# Mutating a minibinder against Methanobrevibacter HypA

A tryptophan in a surface loop is the most distinctive residue of this site on HypA, a hydrogenase maturation factor from Methanobrevibacter. The site also takes in the target's N-terminus, its first helix and a strand near its C-terminus. The binder was a 67-residue miniprotein with a short strand followed by helices. All structures here were predicted, and every verdict on binding was computed from them rather than measured.

Target sequence: MHSSTVVQSILNVALETAEEYDANKVTEINVEIGKLNWITTDKLKYIFSVLSKDTLAENAELIVNEADAKIKCYNCNYIGLIDNINKEIIPMVLCPKCGSHRVNVLKGYDLNIGNITIEK

Starting binder: KEKIDLKFRSEKIKEYDEIQKKVQDLMSRVLESDLKEEEKKKIKEEKKKYPDNPKEFFEKFKKYVEN

Folding the sequences together gives this model.
């Protein structure tokens, strides 16, 4: 499954909602994306700009809020947030306390659509 | 202008989120395994070739976590 399929799904939700409300235009879409998600904010915005062309959501502002990630480490039993994740260098999530890769990611991947703004 | 609150996730978004967790588990098991360090490094480099498709990476390399 390619990341563009995910962005297409966001666009489809926005367009279907706009049609339900008889809107002429979508002006804003608010999404929340976990910091560990493979899709970066820049990539999400870029793909959205391409897919939304010639739709009711063309030129809509995609507002992206990054949600914190939380893990449980099975090596040292740490439970907590992780920060300063460099997804381009590190191929996996590590425990911030002990460096172990034996972690369960409790949150930090999910992408959620919060709201859209329409014009009638 | 009107703001419309949405509180759901599409099935495709859920699937994508879940496969990313499976890739994390796969990488953890590879690193814990008896594989030579050279082979572990090769798998890490191969992952970089799939920046946009975690499912394809998982399907190609899941053999390293199957018996």
């Amino acid at each position: 499954m390619h990341s563009s399929t995910v962005v297409q799904s966001i666009l489809n939700v926005a367009l279907e909602t706009a049609e339900e409300y008889d809107a002429n235009k979508v002006t804003e879409i608010n999404v929340e994306i976990g910091k560990l998600n493979w899709i970066t904010t820049d990539k999400l915005k870029y793909i959205f700009s391409v897919l939304s062309k010639d739709t009711l959501a063309e030129n809509a502002e995609l507002i992206v809020n990054e949600a914190d990630a939380k893990i449980k480490c099975y090596n040292c039993n740490y439970i907590g947030l992780i920060d300063n994740i460099n997804k381009e260098i590190i191929p996996m999530v590590l425990c911030p306390k002990c460096g172990s890769h034996r972690v369960n990611v409790l949150k930090g991947y999910d992408l959620n659509i919060g709201n859209i703004t329409i014009e009638k | 202008k009107e703001k419309i609150d949405l509180k759901f996730r599409s099935e495709k978004i859920k699937e994508y989120d879940e496969i990313q967790k499976k890739v994390q588990d796969l990488m953890s098991r590879v690193l814990e395994s008896d594989l030579k360090e050279e082979e572990k490094k090769k798998i890490k480099e191969e992952k970089k070739k799939y920046p946009d498709n975690p499912k394809e990476f998982f399907e190609k390399f899941k053999k390293y976590v199957e018996n």

A script chose the mutations, all of them in the binder. Each design was built on and compared with the template, meaning the best design up to that point.

## 1. K1->V/M27->G

Binder K1 lay against target T117 and E119, and M27, in the binder's first helix, rested on target M92. Predicted affinity was lower, so the starting design remained the template. V1 and G27 only grazed those partners. Losing the lysine beside a glutamate may have mattered, as may putting a flexible glycine in a helix, but the two effects could not be separated.

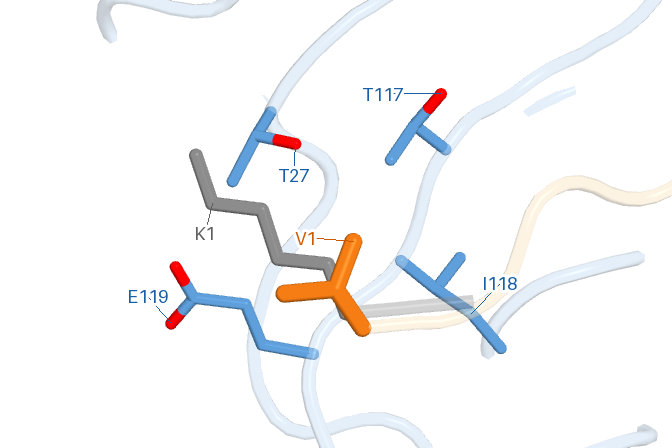
K1->V near target T117, I118 and E119, with the old side chain in gray, the new one in orange and target residues in blue. Here and below, any dashes link polar atoms that lie close in one sampled model; the text goes by what most predictions agree on, which may be fewer bonds.

## 2. S10->T

S10, in the loop before the binder's first helix, barely reached target S9. The mutation gave a predicted gain and entered the template. T10 packed against S9 and hydrogen-bonded to it, while binder K7 gained backbone hydrogen bonds with target I113 and G114. Threonine keeps the hydroxyl and adds a methyl branch, which may have steadied the loop against the target's strand.

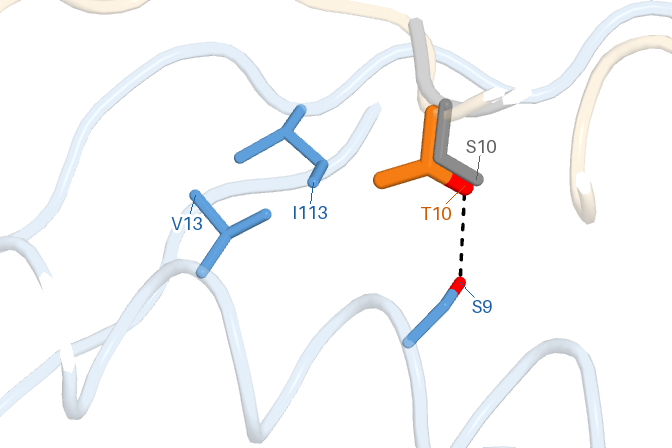
S10->T with target S9, V13 and I113.

## 3. Q20->Y/L31->N

In the first helix, binder Q20 touched target N37, W38 and Y109 and hydrogen-bonded to the W38 backbone. L31 lay on target M92 and H101. The calculation strongly disfavored the pair, and it was dropped.

Y20 kept the glutamine's contacts and added a hydrogen bond to N37, while N31 hydrogen-bonded to H101 but left M92. Farther off, binder K7 and F8 lost their backbone bonds with target I113. The new local bonds may have come at the expense of the overall fit.

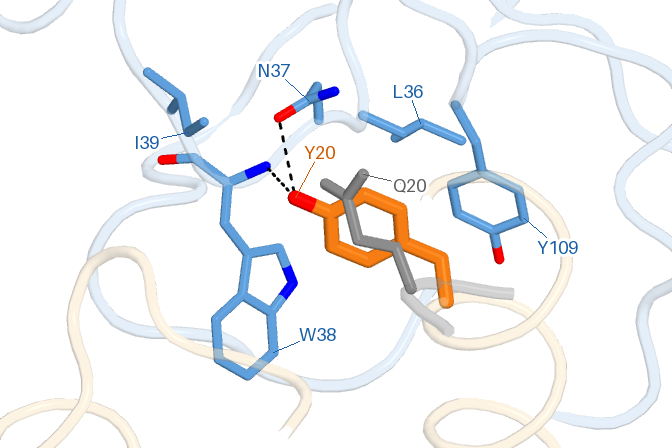
Q20->Y among target N37, W38 and Y109.

## 4. I4->Q/L6->Y

On the binder's strand, I4 packed against target T17, Y21, I116 and I118. L6 paired its backbone with target G114. A large predicted loss followed, and the template stood. Q4 hydrogen-bonded to Y21 but no longer packed on either isoleucine. Y6 hydrogen-bonded to T17, and binder K7 lost its backbone bond with G114. Polar groups probably suited this largely hydrophobic groove poorly, though neither mutation was tested alone.

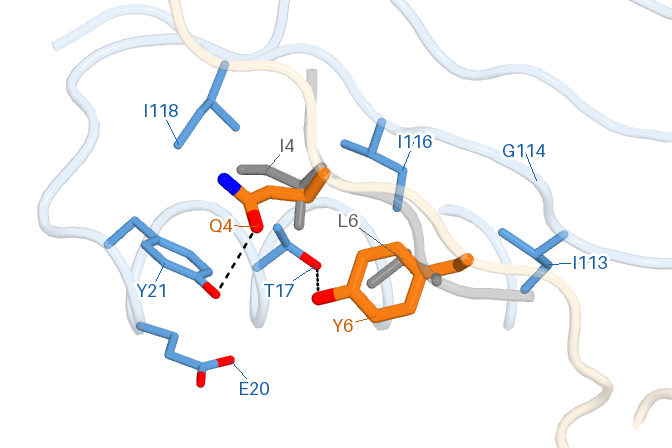
I4->Q/L6->Y with target T17, Y21, I116 and I118.

## 5. Q20->W/D52->Y

Binder Q20 sat beside target W38. D52, in a later binder loop, touched target H2, hydrogen-bonded to S3 and formed a salt bridge with K43. Predicted affinity was far lower, and the design was set aside. No reliable bound arrangement emerged, so the new contacts could not be read. Crowding by the aromatic side chains was only a guess, although design 3 had also fared badly with a ring at position 20.

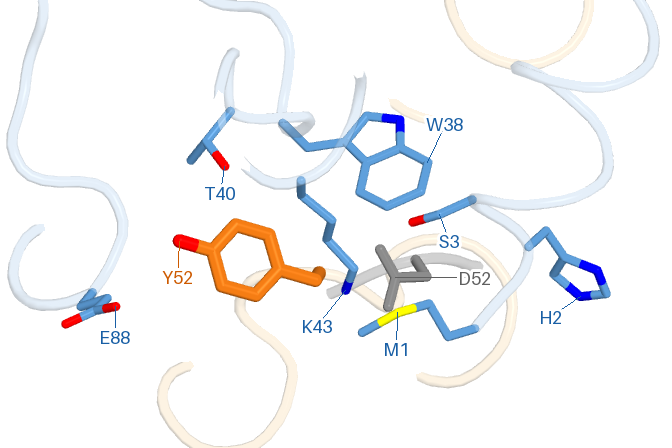
D52->Y near target H2, S3 and K43.

## 6. E15->D

E15, in the binder's first helix, packed against target M1. Shortening it produced a large predicted loss, so glutamate stayed. D15 hardly reached M1, and binder K12 lost its packing there too. Since the charge was unchanged, the likely causes were shorter reach and aspartate's weaker tendency to form a helix.

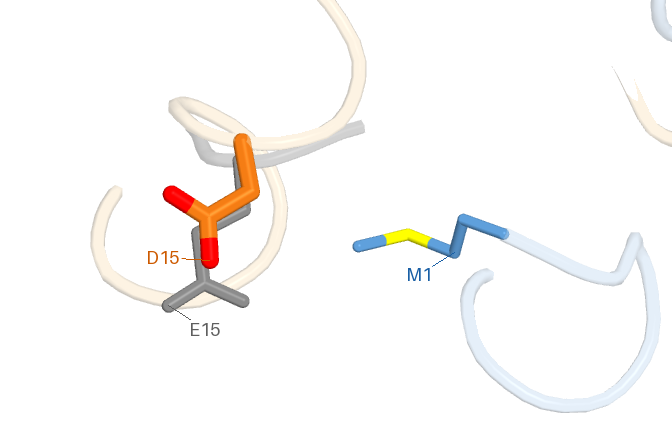
E15->D beside target M1.

## 7. Y16->F/P54->Y

Binder Y16 lay among target M1, S3, V6 and I39, and P54, in the binder's third helix, rested on target W38. The calculation disfavored this design, leaving the template as it was. F16 lost the S3 contact. Y54 still touched W38, but binder D52 lost its backbone bond with S3. Removing either the hydroxyl or the rigid proline could have loosened the hold on the target's N-terminus.

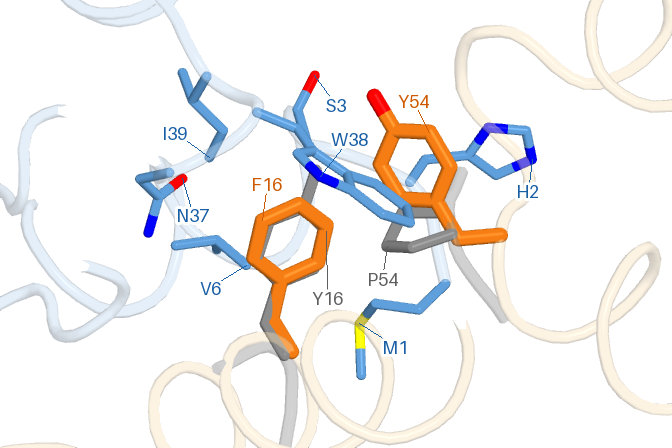
Y16->F/P54->Y with target M1, S3, V6, W38 and I39.

## 8. R9->K/M27->V

Binder loop residue R9 formed a salt bridge with target D110, touched N112 and hydrogen-bonded to the L111 backbone. M27 lay on target M92. Predicted affinity was about the same, and neither mutation was kept. K9 reproduced the arginine's interactions, so either positive side chain seemed to serve. V27 had no consistent partner, which suggested that a missing M92 contact did not by itself explain design 1.

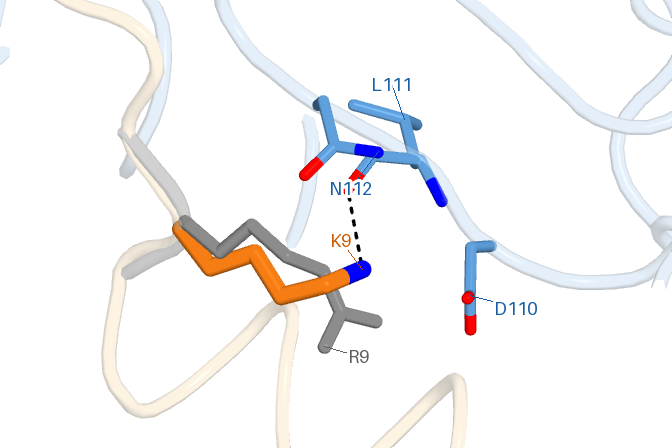
R9->K with target D110, L111 and N112.

## 9. P54->D

Binder P54 packed on target W38. With aspartate in its place, predicted affinity fell sharply, and the proline was retained. D54 still touched W38, but packing was lost elsewhere, including that of binder K47 on target P91. A carboxylate is probably a poor neighbor for the indole face. Proline may also have fixed the local backbone shape, which would fit the loss in design 7 as well.

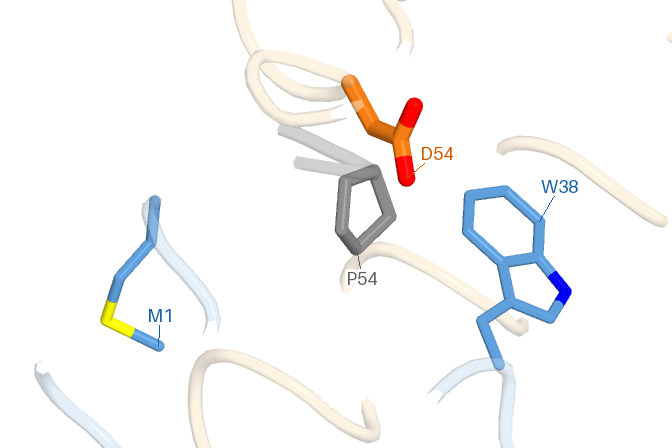
P54->D near target W38 and M1.

## 10. K12->E/Y16->W

In the first helix, binder K12 touched target M1, T5 and S9, and Y16 sat against target M1, S3, V6 and I39. The pair was favored by the calculation and became part of the template.

W16 kept the tyrosine's packing and added a hydrogen bond to target N37, while E12 held M1 and S9 but left T5. A larger ring with a hydrogen-bond donor plausibly suited this partly polar pocket. The charge reversal at position 12 may equally have contributed.

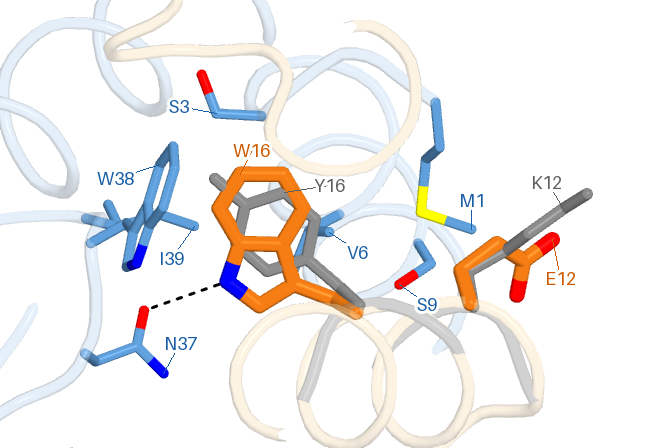
K12->E/Y16->W with target M1, S3, V6, S9, N37 and I39.

## 11. E2->Y/K3->E

On the binder's strand, E2 packed on target I118 and paired with its backbone, and K3 touched target N115. The calculation showed no clear preference, so the template was unchanged. Y2 kept the backbone bond and lay against target K120, and E3 hydrogen-bonded to N115. This end of the strand probably depended more on backbone pairing than on its side chains.

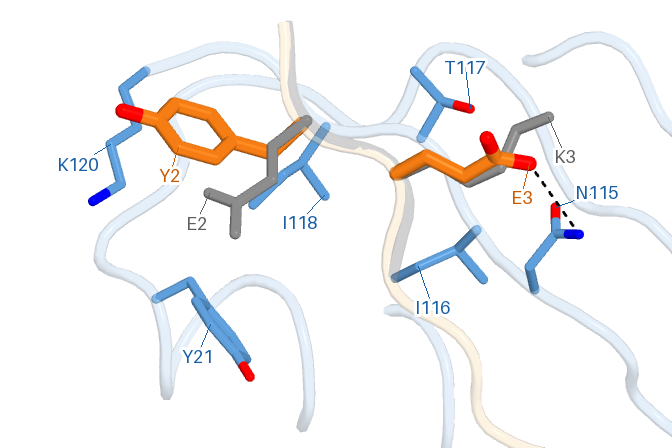
E2->Y/K3->E with target N115, I118 and K120.

## 12. E2->D/D52->L

Binder E2 paired with target I118, while D52 hydrogen-bonded to target S3 and formed a salt bridge with K43. The result was a predicted loss, and both mutations were discarded. D2 behaved like the glutamate. L52 kept the backbone bond with S3 but lost the side-chain hydrogen bond and the salt bridge. That made position 52 the likelier cause, though it was not isolated.

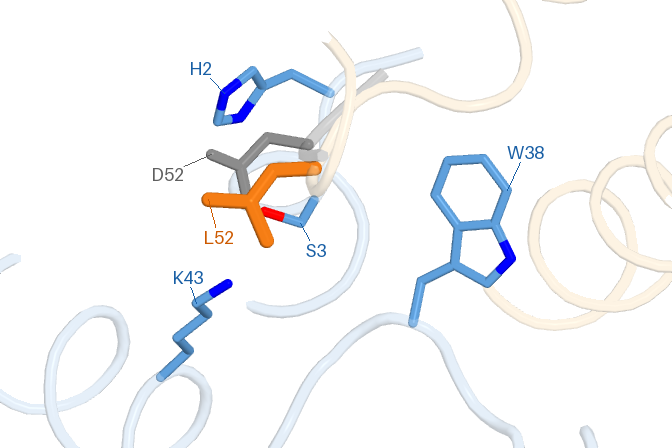
D52->L with target H2, S3 and K43.

## 13. L31->Y

L31, late in the binder's first helix, rested on target M92 and H101. Predicted affinity held level, and leucine stayed in the template. Y31 packed on the same residues, so this spot apparently had room for a ring but offered it no advantage.

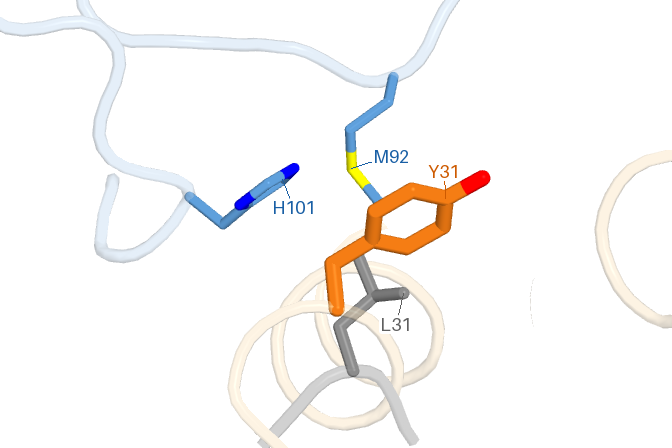
L31->Y against target M92 and H101.

## 14. K1->N/K48->D

Binder K1 touched target T117 and E119, and K48, in the binder's second helix, grazed target E88. There was neither a predicted gain nor a loss, and the pair was not carried forward. N1 kept only T117, and D48 lay against target I89. Both lysines seemed dispensable, unless their effects canceled.

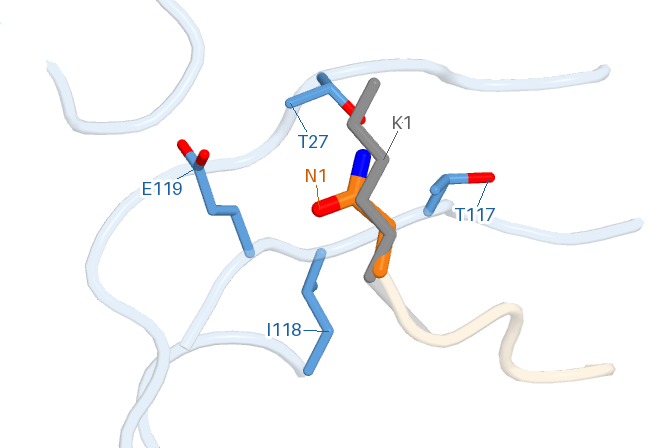
K1->N near target T117, I118 and E119.

## 15. F8->L/D52->Q

In the binder's first loop, F8 packed on target V13 and paired its backbone with I113. D52 engaged target H2, S3 and K43. The calculation rated the design about equal to the template, which was kept. L8 preserved the phenylalanine's contacts. Q52 gave up the salt bridge but, unlike the leucine of design 12, still hydrogen-bonded to S3 through its side chain. That bond may therefore have mattered more than the charge.

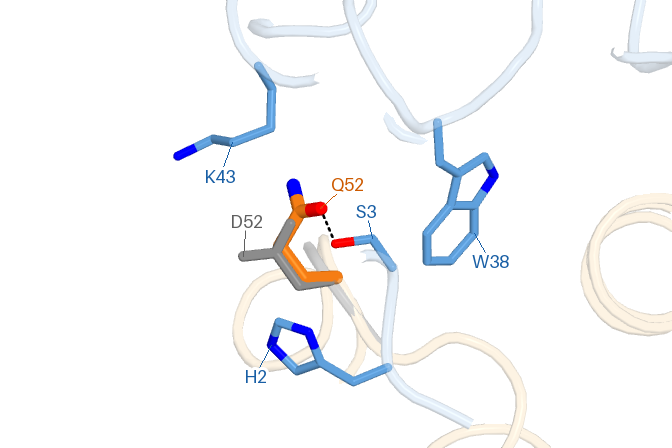
D52->Q with target H2, S3 and K43.

## 16. K1->N/S28->G

Binder K1 lay on target T117 and E119, and S28, in the first helix, only brushed target M92 and H101. Predicted affinity was higher, and this design became the template.

N1 again kept just T117, and G28 barely met target H101 and R102. Nearby, binder Q20 and Q24 gained hydrogen bonds to the backbones of target Y109 and H101, respectively. A smaller residue at 28 may have let the helix settle differently. However, K1->N had a different partner in design 14, so neither mutation could be credited alone.

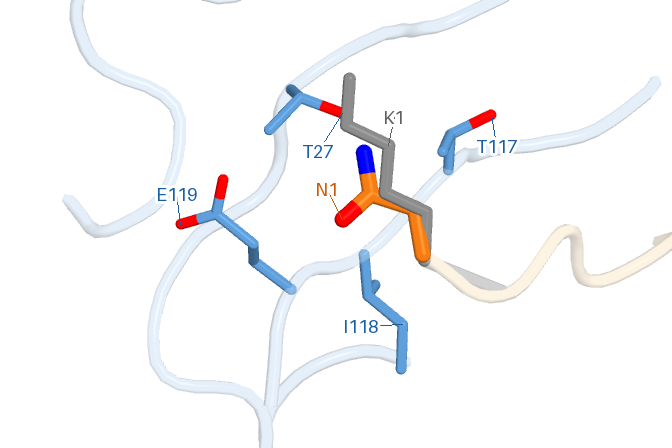
K1->N with target T27, T117, I118 and E119.

## 17. K47->Q

K47, in the binder's second helix, packed against target W38. The mutation left predicted affinity essentially unchanged and was not adopted. Q47 touched target I90 instead, and the one peripheral contact apparently made up for the other.

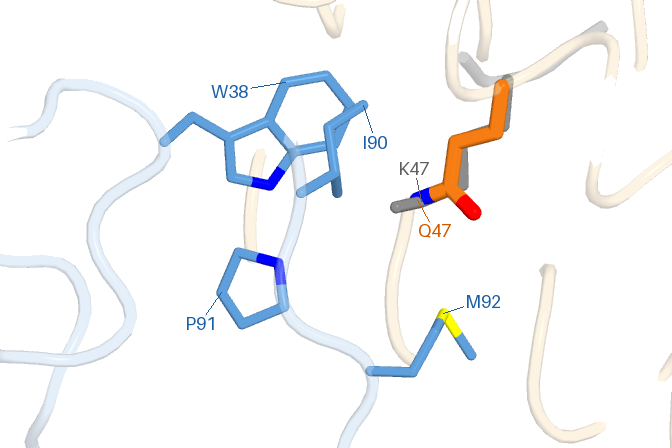
K47->Q near target W38, I90, P91 and M92.

## The resulting binder

Design 16 was the best overall, carrying K1->N/S10->T/K12->E/Y16->W/S28->G. It showed a large predicted gain over the start, and its interface was modelled with confidence.

Final binder: NEKIDLKFRTEEIKEWDEIQKKVQDLMGRVLESDLKEEEKKKIKEEKKKYPDNPKEFFEKFKKYVEN

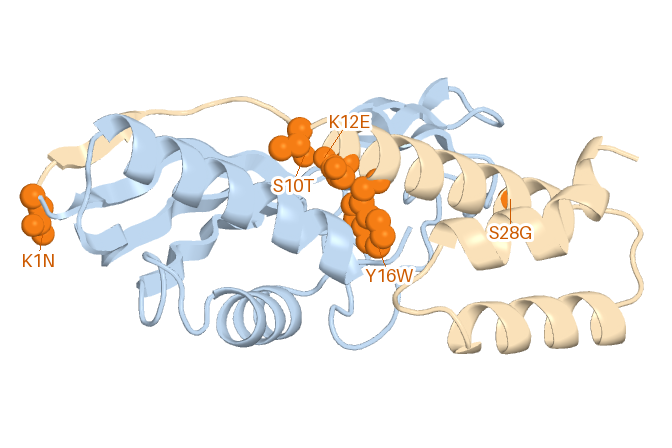
The final complex, with the target in pale blue, the binder in pale orange and the side chains that differ from the start as orange spheres.

## What the predictions favor

Along the target's I113–I118 strand, the predictions favored backbone pairing by binder residues 2, 4, 6 and 7, with hydrophobic I4 and L6 retained. Threonine at 10 suited target S9. Position 8 accepted phenylalanine or leucine against target V13, and position 9 took either arginine or lysine beside target D110.

At the target's N-terminus, the favored binder had a full-length glutamate at 15, tryptophan at 16 together with glutamate at 12, and aspartate or glutamine at 52 to hydrogen-bond with S3. Target W38 was best accompanied by binder Q20, V23 and P54. Binder positions 2, 3, 31 and 47 were comparatively tolerant.

The clearest things to avoid were aspartate at 15 or 54, each a large predicted loss on its own. Designs with a ring at 20, polar groups at 4 and 6, or leucine or tyrosine at 52 were also disfavored, although that evidence came only from paired mutations.